The target is ribosome-binding factor A from Candidatus Mycoplasma haemohominis.

Target sequence: MFYESIEAKRHVKKLHNLLLKSFHEDLEDPLFKRITINHLRLNRTKTIATVYLDLGSIKDTKRKNLVLKKINKLNNLFRNSLSSSLDKYRIPFFRFEEDKVFAKGQKVEQLINLDLSNGEGN

Starting nanobody, with residues numbered sequentially: EVQLQASGGGLVQPGGSLRLSCAASGITVRDYYMSWYRQAPGKQREVVATIIDEDLKPYQDSVEGRFTISRDMAKNTVYLQMNSLKPEDTAVYFCNADGEDPDDPAYWGQGTQVTVSS

Predicted structure:
Amino acid sequence: MFYESIEAKRHVKKLHNLLLKSFHEDLEDPLFKRITINHLRLNRTKTIATVYLDLGSIKDTKRKNLVLKKINKLNNLFRNSLSSSLDKYRIPFFRFEEDKVFAKGQKVEQLINLDLSNGEGN
Amino acid sequence: EVQLQASGGGLVQPGGSLRLSCAASGITVRDYYMSWYRQAPGKQREVVATIIDEDLKPYQDSVEGRFTISRDMAKNTVYLQMNSLKPEDTAVYFCNADGEDPDDPAYWGQGTQVTVSS
Repeated sequence: MFYESIEAKRHVKKLHNLLLKSFHEDLEDPLFKRITINHLRLNRTKTIATVYLDLGSIKDTKRKNLVLKKINKLNNLFRNSLSSSLDKYRIPFFRFEEDKVFAKGQKVEQLINLDLSNGEGN
Repeated sequence: EVQLQASGGGLVQPGGSLRLSCAASGITVRDYYMSWYRQAPGKQREVVATIIDEDLKPYQDSVEGRFTISRDMAKNTVYLQMNSLKPEDTAVYFCNADGEDPDDPAYWGQGTQVTVSS
């Protein structure tokens, strides 16, 4: 198994930082300021970023789904916000999901082998 | 062998419409992220639209509201309906299949030329 290239990791790190900044600066609803980004992954062509959110501040599942639906509709807001700062890297489309492994970690005390920490969780 | 065959390009006047088709063989379009890209002369290839799932089909800002990406599972074909075409839409259009896992291969079709000119 090979790790992602250094450039792919830099791309992910930059997307993560810029997207978190956009959450703080570009969204009006205070609820969105309580949402954090646990990690994200790019597909091979770097056109889709799957963004795993910590929605632990939202207890109600119906409310979580509403928030996700709203965030996913804001793709072009995020893409436009990142465009001036993401100089050489492609700006992907975003797929926002709840990080369900994180959300269920309290119920399932599975230990993921630490040697696979480079984004290859179960 | 995987093949993605793009067709439907042509010459059209501003305000016109075209429908691009991408017939796939060797893969099932349901199992991949299916996208349309375009490349204008002297520019880098850029993504135009993607089917991530049934409820998430994002578009590049410049084409949103004018272009519609869709797929027909029975024909294993992806479409790009292009309405209200503008001269800046002139490009070679490419169909792409990309897996969810970054280790999965990506597949590209041959381009089809779209020219919007009076």

All structures and binding effects here are predictions from modelled interfaces, not measurements.

## Mutant 1

Q: What happens when the nanobody's Pro58, in CDR2, changes to Ser?

A: The substitution is expected to hurt. Pro58 rests against target Phe93, and the mutant cannot be placed reliably. A small, polar serine probably suits the aromatic ring less well and leaves the loop looser. The starting design remains the parent.

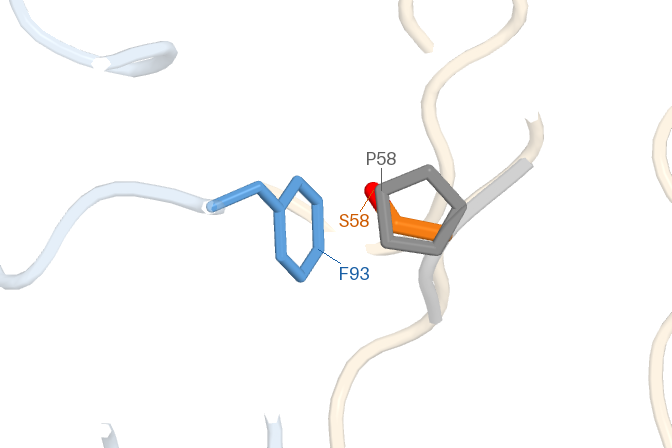
Pro58 to Ser overlaid on the parent's pose near Phe93, with the old side chain gray, the new one orange and target residues blue. Dashes in these pictures mark polar contacts in a single prediction; the text goes by what most predictions agree on, which may be fewer bonds.

## Mutant 2

Q: What do Asp98 to Glu and Gly99 to Thr do in CDR3?

A: They are predicted to strengthen binding. Glu98 keeps aspartate's hydrogen bonds to target Asn43 and Thr45 and adds one to the Arg44 backbone, plausibly through its longer reach. Position 99 only grazes Asn43 either way. Both substitutions enter the new parent, though their effects cannot be separated.

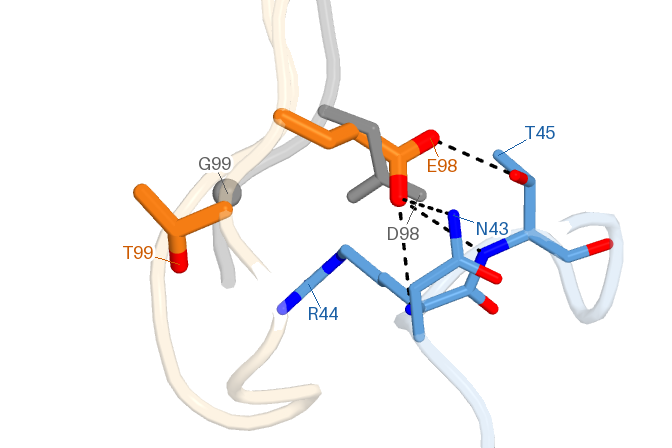
Asp98 to Glu and Gly99 to Thr beside target Asn43, Arg44 and Thr45.

## Mutant 3

Q: How do Leu56 to Ala in CDR2 and Asp101 to Gly in CDR3 fare?

A: Predicted affinity is essentially unchanged. Leu56 lies against target Asn72 and Arg95, whereas alanine meets Phe93. Position 101 makes only glancing contact before and after. Binder Glu100 gains a backbone hydrogen bond with target Asn43 while binder Tyr37 loses target Thr47, so gains and losses may cancel. The parent stays.

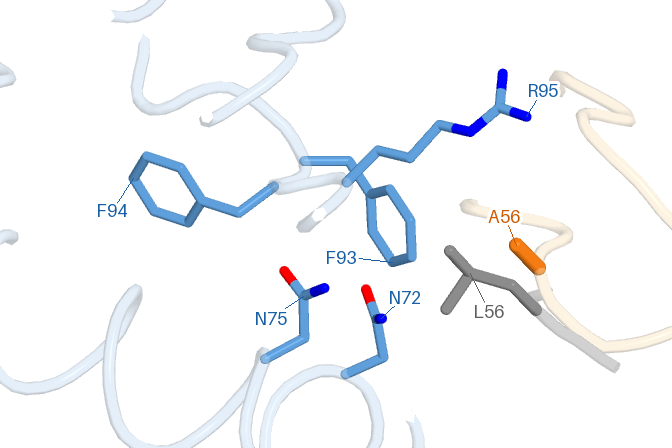
Leu56 to Ala near target Asn72, Phe93 and Arg95.

## Mutant 4

Q: What follows from Asp53 to Thr in CDR2?

A: This is expected to enhance affinity. Both side chains only skim target Arg95, so the contacts do not explain the gain. Thr53 is carried forward.

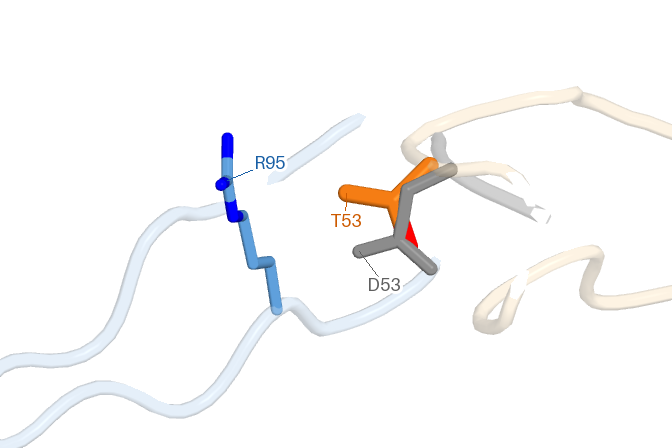
Asp53 to Thr beside target Arg95.

## Mutant 5

Q: What is the effect of Pro102 to Tyr in CDR3?

A: Binding is predicted to weaken sharply. Tyrosine keeps proline's contacts with target Asn43 and Arg44, reaches Ala8, and adds hydrogen bonds to Glu4 and the Leu42 backbone. These richer contacts do not account for the loss, although removing proline could cost the loop rigidity. The parent keeps Pro102.

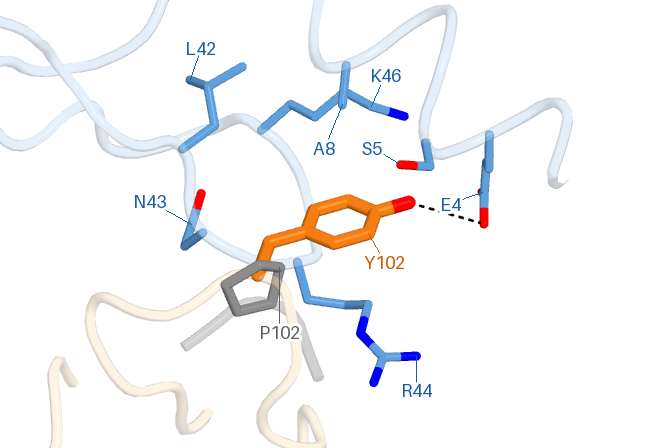
Pro102 to Tyr among target Glu4, Ala8, Leu42, Asn43 and Arg44.

## Mutant 6

Q: What about Asp31 to Tyr in CDR1, with Glu98 to Asp?

A: The pair is expected to hurt badly, and no dependable pose emerges. Asp31 has no stable target contact, while Glu98 bonds to the target's Asn43–Thr45 loop. Shortening it may loosen that hold, but Tyr31 could also contribute. Neither is kept.

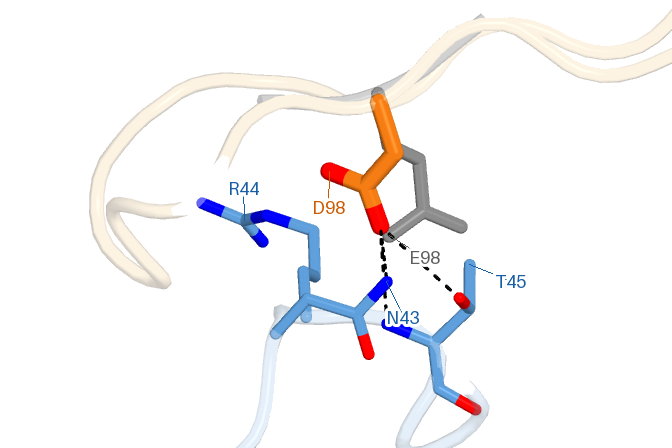
Glu98 to Asp beside target Asn43, Arg44 and Thr45.

## Mutant 7

Q: Does Asp103 to Gln in CDR3 matter?

A: It is expected to make little difference. Either residue just brushes target Arg44, and a new salt bridge from binder Asp101 to target Arg41 brings no evident benefit. The parent is retained.

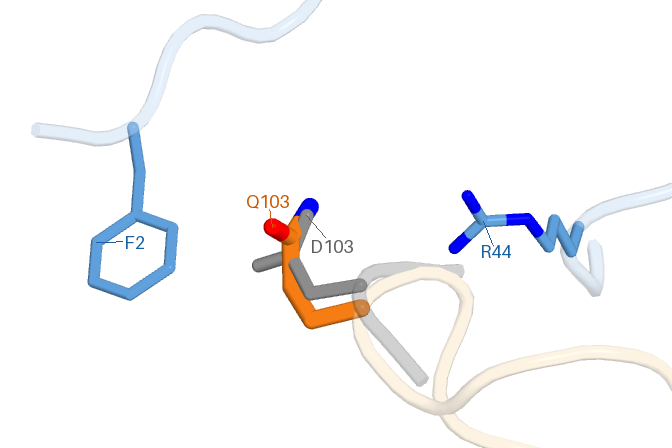
Asp103 to Gln near target Phe2 and Arg44.

## Mutant 8

Q: How do Thr53 to Asp, Leu56 to Gln and Glu98 to Ala act together?

A: They are expected to reduce affinity greatly, and the modelled complex becomes uncertain. Alanine cannot make Glu98's side-chain hydrogen bonds, glutamine puts a polar group where Leu56 meets target Asn72 and Arg95, and Asp53 undoes an earlier gain. Any of these could contribute, and all are dropped.

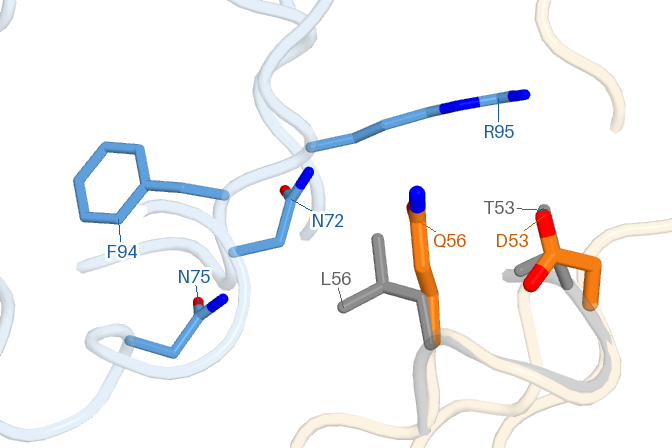
Leu56 to Gln and Thr53 to Asp overlaid on the parent's pose near target Asn72 and Arg95.

## Mutant 9

Q: What comes of Thr50 to Tyr and Pro58 to Lys in CDR2?

A: The prediction is weaker binding. Tyr50 keeps contact with target Ile48 but trades Phe93 for Thr47. Lys58 still touches Phe93 and hydrogen-bonds to target Asn76, yet brings its positive charge close to Arg79. Repulsion may outweigh the new bond, though the bulky tyrosine could share the blame. The parent stands.

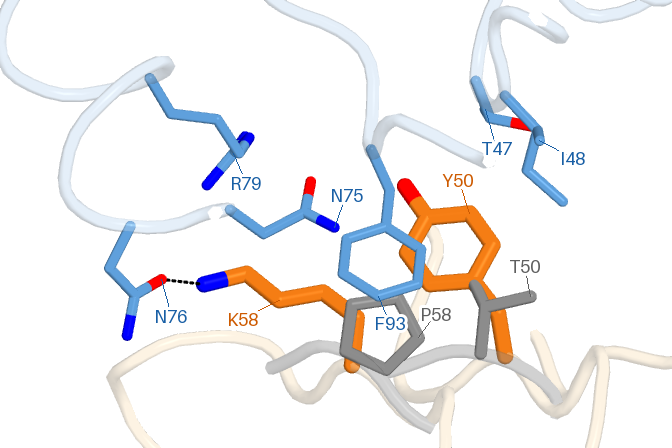
Thr50 to Tyr and Pro58 to Lys near target Thr47, Ile48, Asn76, Arg79 and Phe93.

## Mutant 10

Q: What if Pro58 to Gln joins Asn96 to Asp and Asp103 to Phe in CDR3?

A: Predicted affinity falls steeply, with no trustworthy placement on the target. In the parent, Asn96 and Asp103 have little or no contact, while Pro58 sits against target Asn75 and Phe93. Losing proline is a plausible cause, but it is not isolated here. None is adopted.

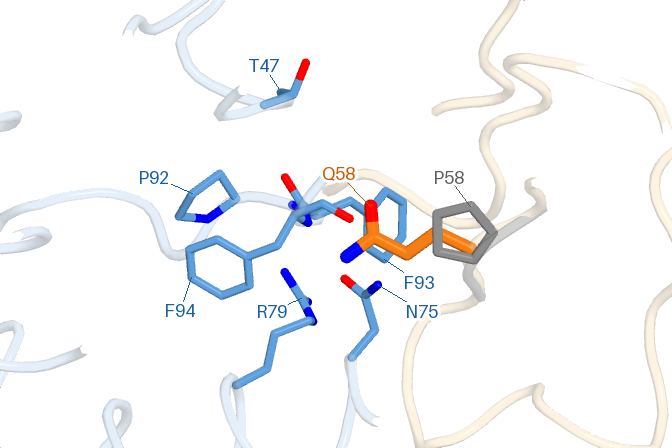
Pro58 to Gln overlaid on the parent's pose near target Asn75, Arg79 and Phe93.

## Mutant 11

Q: What does Glu100 to Pro do in CDR3?

A: It is expected to help. Glu100 lies near another negative charge, target Glu97, whereas proline is neutral and nestles against target Thr50. The gain probably comes from relieving repulsion and perhaps from stiffening the loop. Binder Tyr33 also shifts its hydrogen bond from target Arg95 to target Thr50. This mutant becomes the parent.

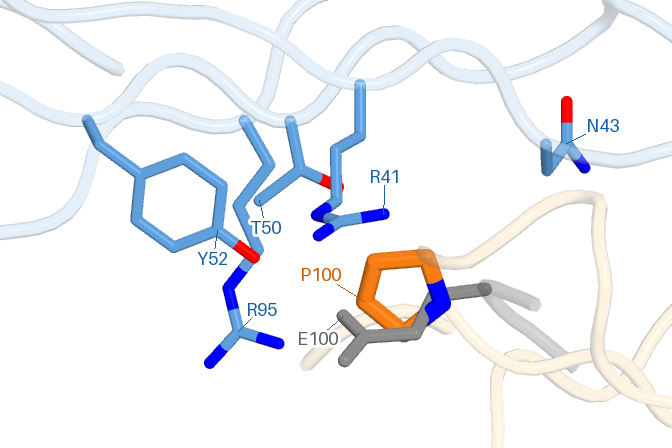
Glu100 to Pro near target Asn43, Thr50 and Arg95.

## Mutant 12

Q: How does the design respond to Pro58 to Asp and Asp101 to Tyr?

A: A large drop in affinity is expected, and the binding mode is unresolved. Aspartate puts a charge where Pro58 meets target Phe93, and tyrosine cannot keep Asp101's salt bridge to target Arg41. Either could be costly, and both are discarded.

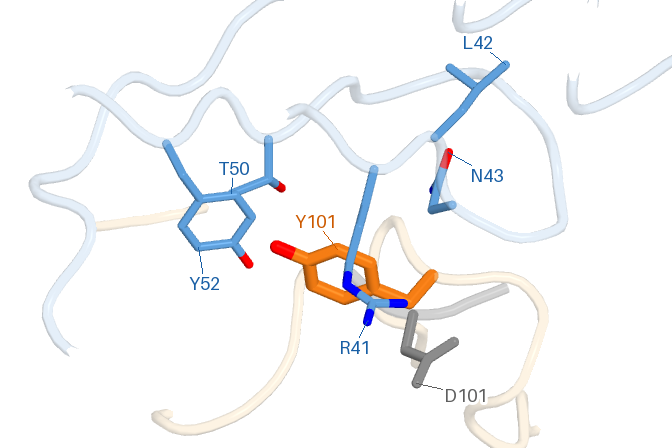
Asp101 to Tyr overlaid on the parent's pose near target Arg41, Asn43 and Tyr52.

## Mutant 13

Q: What results from Glu98 to Asp with Pro100 to Glu?

A: Together they are predicted to weaken binding considerably. Asp98 still bonds to target Asn43 and Thr45 but misses the Arg44 backbone. Glu100 gives up the contact with target Thr50 and again approaches target Glu97. Shorter reach and renewed repulsion probably both count, and the parent is unchanged.

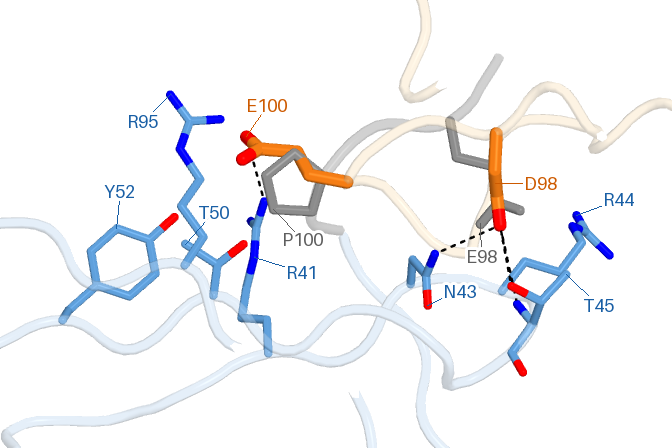
Glu98 to Asp and Pro100 to Glu near target Asn43, Arg44, Thr45 and Thr50.

## Mutant 14

Q: What happens with Ile52 to Pro in CDR2, plus Asp101 to Tyr and Pro102 to Tyr?

A: The set is expected to hurt severely, leaving the pose in doubt. Ile52 fits against target Ile48, Phe93 and Arg95, where proline may fill less space and distort the backbone. Asp101's charge pairing with target Arg41 is also removed. No single substitution can be blamed, and none is kept.

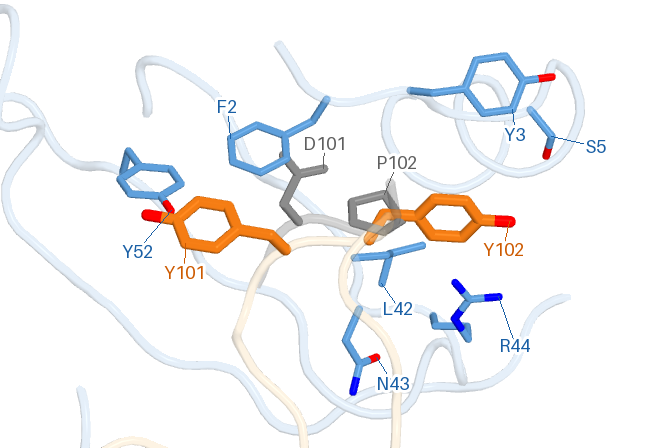
Asp101 to Tyr and Pro102 to Tyr near target Leu42, Asn43, Arg44 and Tyr52.

## Mutant 15

Q: What about Leu56 to Ile, with Pro102 to Gly and Ala106 to His in CDR3?

A: Much weaker binding is predicted, without a convincing pose. Isoleucine changes the shape presented to target Asn72 and Phe93. Glycine may loosen the backbone that bonds to target Arg44, and histidine adds bulk beside that arginine. The causes remain entangled, and the parent stays.

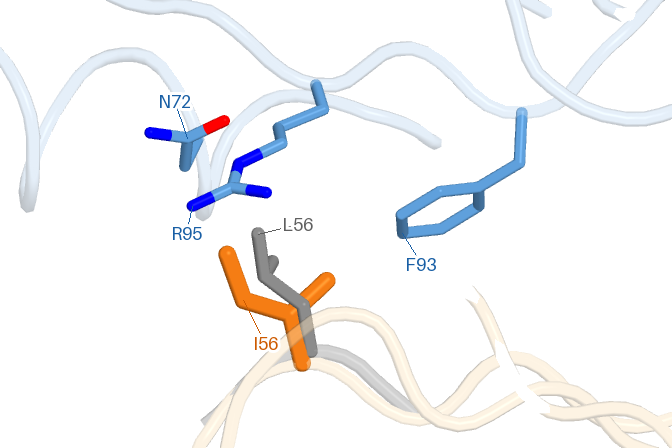
Leu56 to Ile overlaid on the parent's pose near target Asn72, Phe93 and Arg95.

## Mutant 16

Q: How do Arg30 to Ser in CDR1, Lys57 to Ile in CDR2 and Pro102 to Tyr fare?

A: They are expected to enhance affinity. Positions 30 and 57 make no lasting target contact before or after. Tyr102 spreads across target Glu4, Ser5 and Ala8 in a helix and loop residues Asn43, Arg44 and Lys46. It keeps the backbone bond to Arg44 and adds one with Leu42, while binder Pro100 gains one with Asn43.

The same tyrosine is predicted to hurt in mutant 5, so context seems to matter. Pro100 may help position it, but the other two substitutions could also contribute. All three pass into the parent.

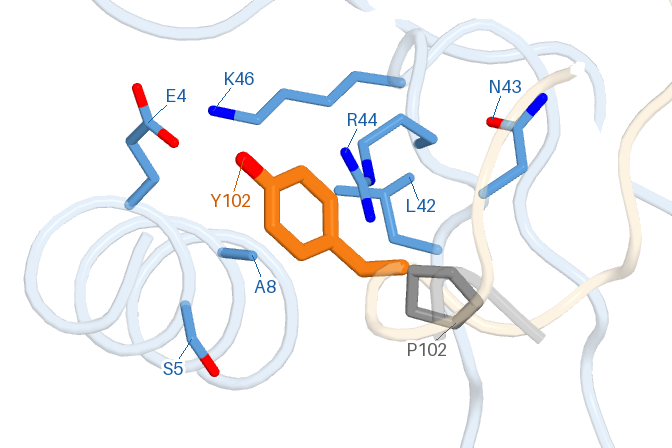
Pro102 to Tyr among target Glu4, Ser5, Ala8, Leu42, Asn43, Arg44 and Lys46.

## Mutant 17

Q: What do Glu98 to Asp and Tyr102 to Pro do?

A: They are predicted to weaken binding greatly. Asp98 holds only target Asn43, losing the bonds to Arg44 and Thr45. Pro102 keeps the backbone bond to Arg44 but gives up tyrosine's broad contact and the link to Leu42. CDR3's grip appears to loosen at both positions, so neither substitution is kept.

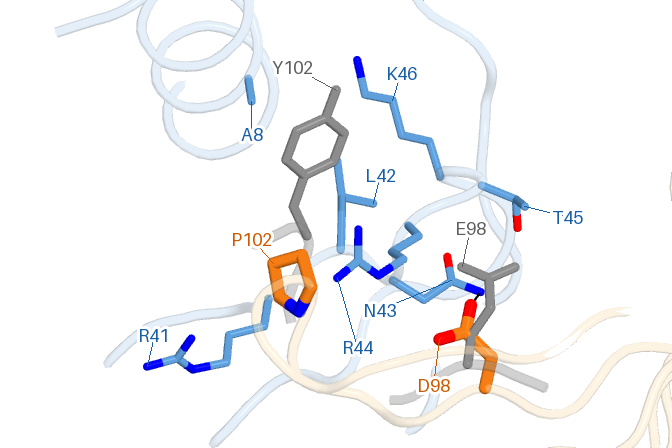
Glu98 to Asp and Tyr102 to Pro near target Ala8, Leu42, Asn43, Arg44 and Thr45.

## The resulting design

Mutant 16 is the best overall, with a confidently modelled interface and much stronger predicted binding than the start. It carries Ser30, Thr53, Ile57, Glu98, Thr99, Pro100 and Tyr102.

Final sequence: EVQLQASGGGLVQPGGSLRLSCAASGITVSDYYMSWYRQAPGKQREVVATIITEDLIPYQDSVEGRFTISRDMAKNTVYLQMNSLKPEDTAVYFCNAETPDYDDPAYWGQGTQVTVSS

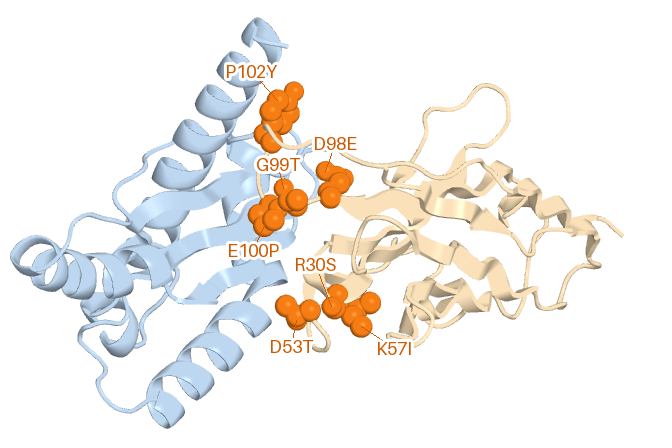
The final complex, with the target pale blue, the nanobody pale orange and side chains that differ from the start as orange spheres.

## What the target wants

The predictions favor a CDR3 that grips the target's Arg41–Lys46 stretch. That means glutamate's reach at binder position 98, a neutral proline at 100, and Asp101 facing target Arg41. Tyr102 extends the interface onto the target's helix, but is favored only in a design that also has Pro100, Ser30 and Ile57.

Against the target's strand residues Ile48, Phe93 and Arg95, the predictions favor the binder's aromatic Tyr33, nonpolar Ile52, Leu56 and Pro58, and neutral Thr53. Framework Tyr37 and Trp108 meet target Thr45.

They argue against replacing Pro58 with a polar or charged residue, shortening Glu98, and placing like charges near target Glu97 or Arg79. Much of this evidence comes from combined substitutions, and extra contacts alone do not guarantee stronger predicted binding.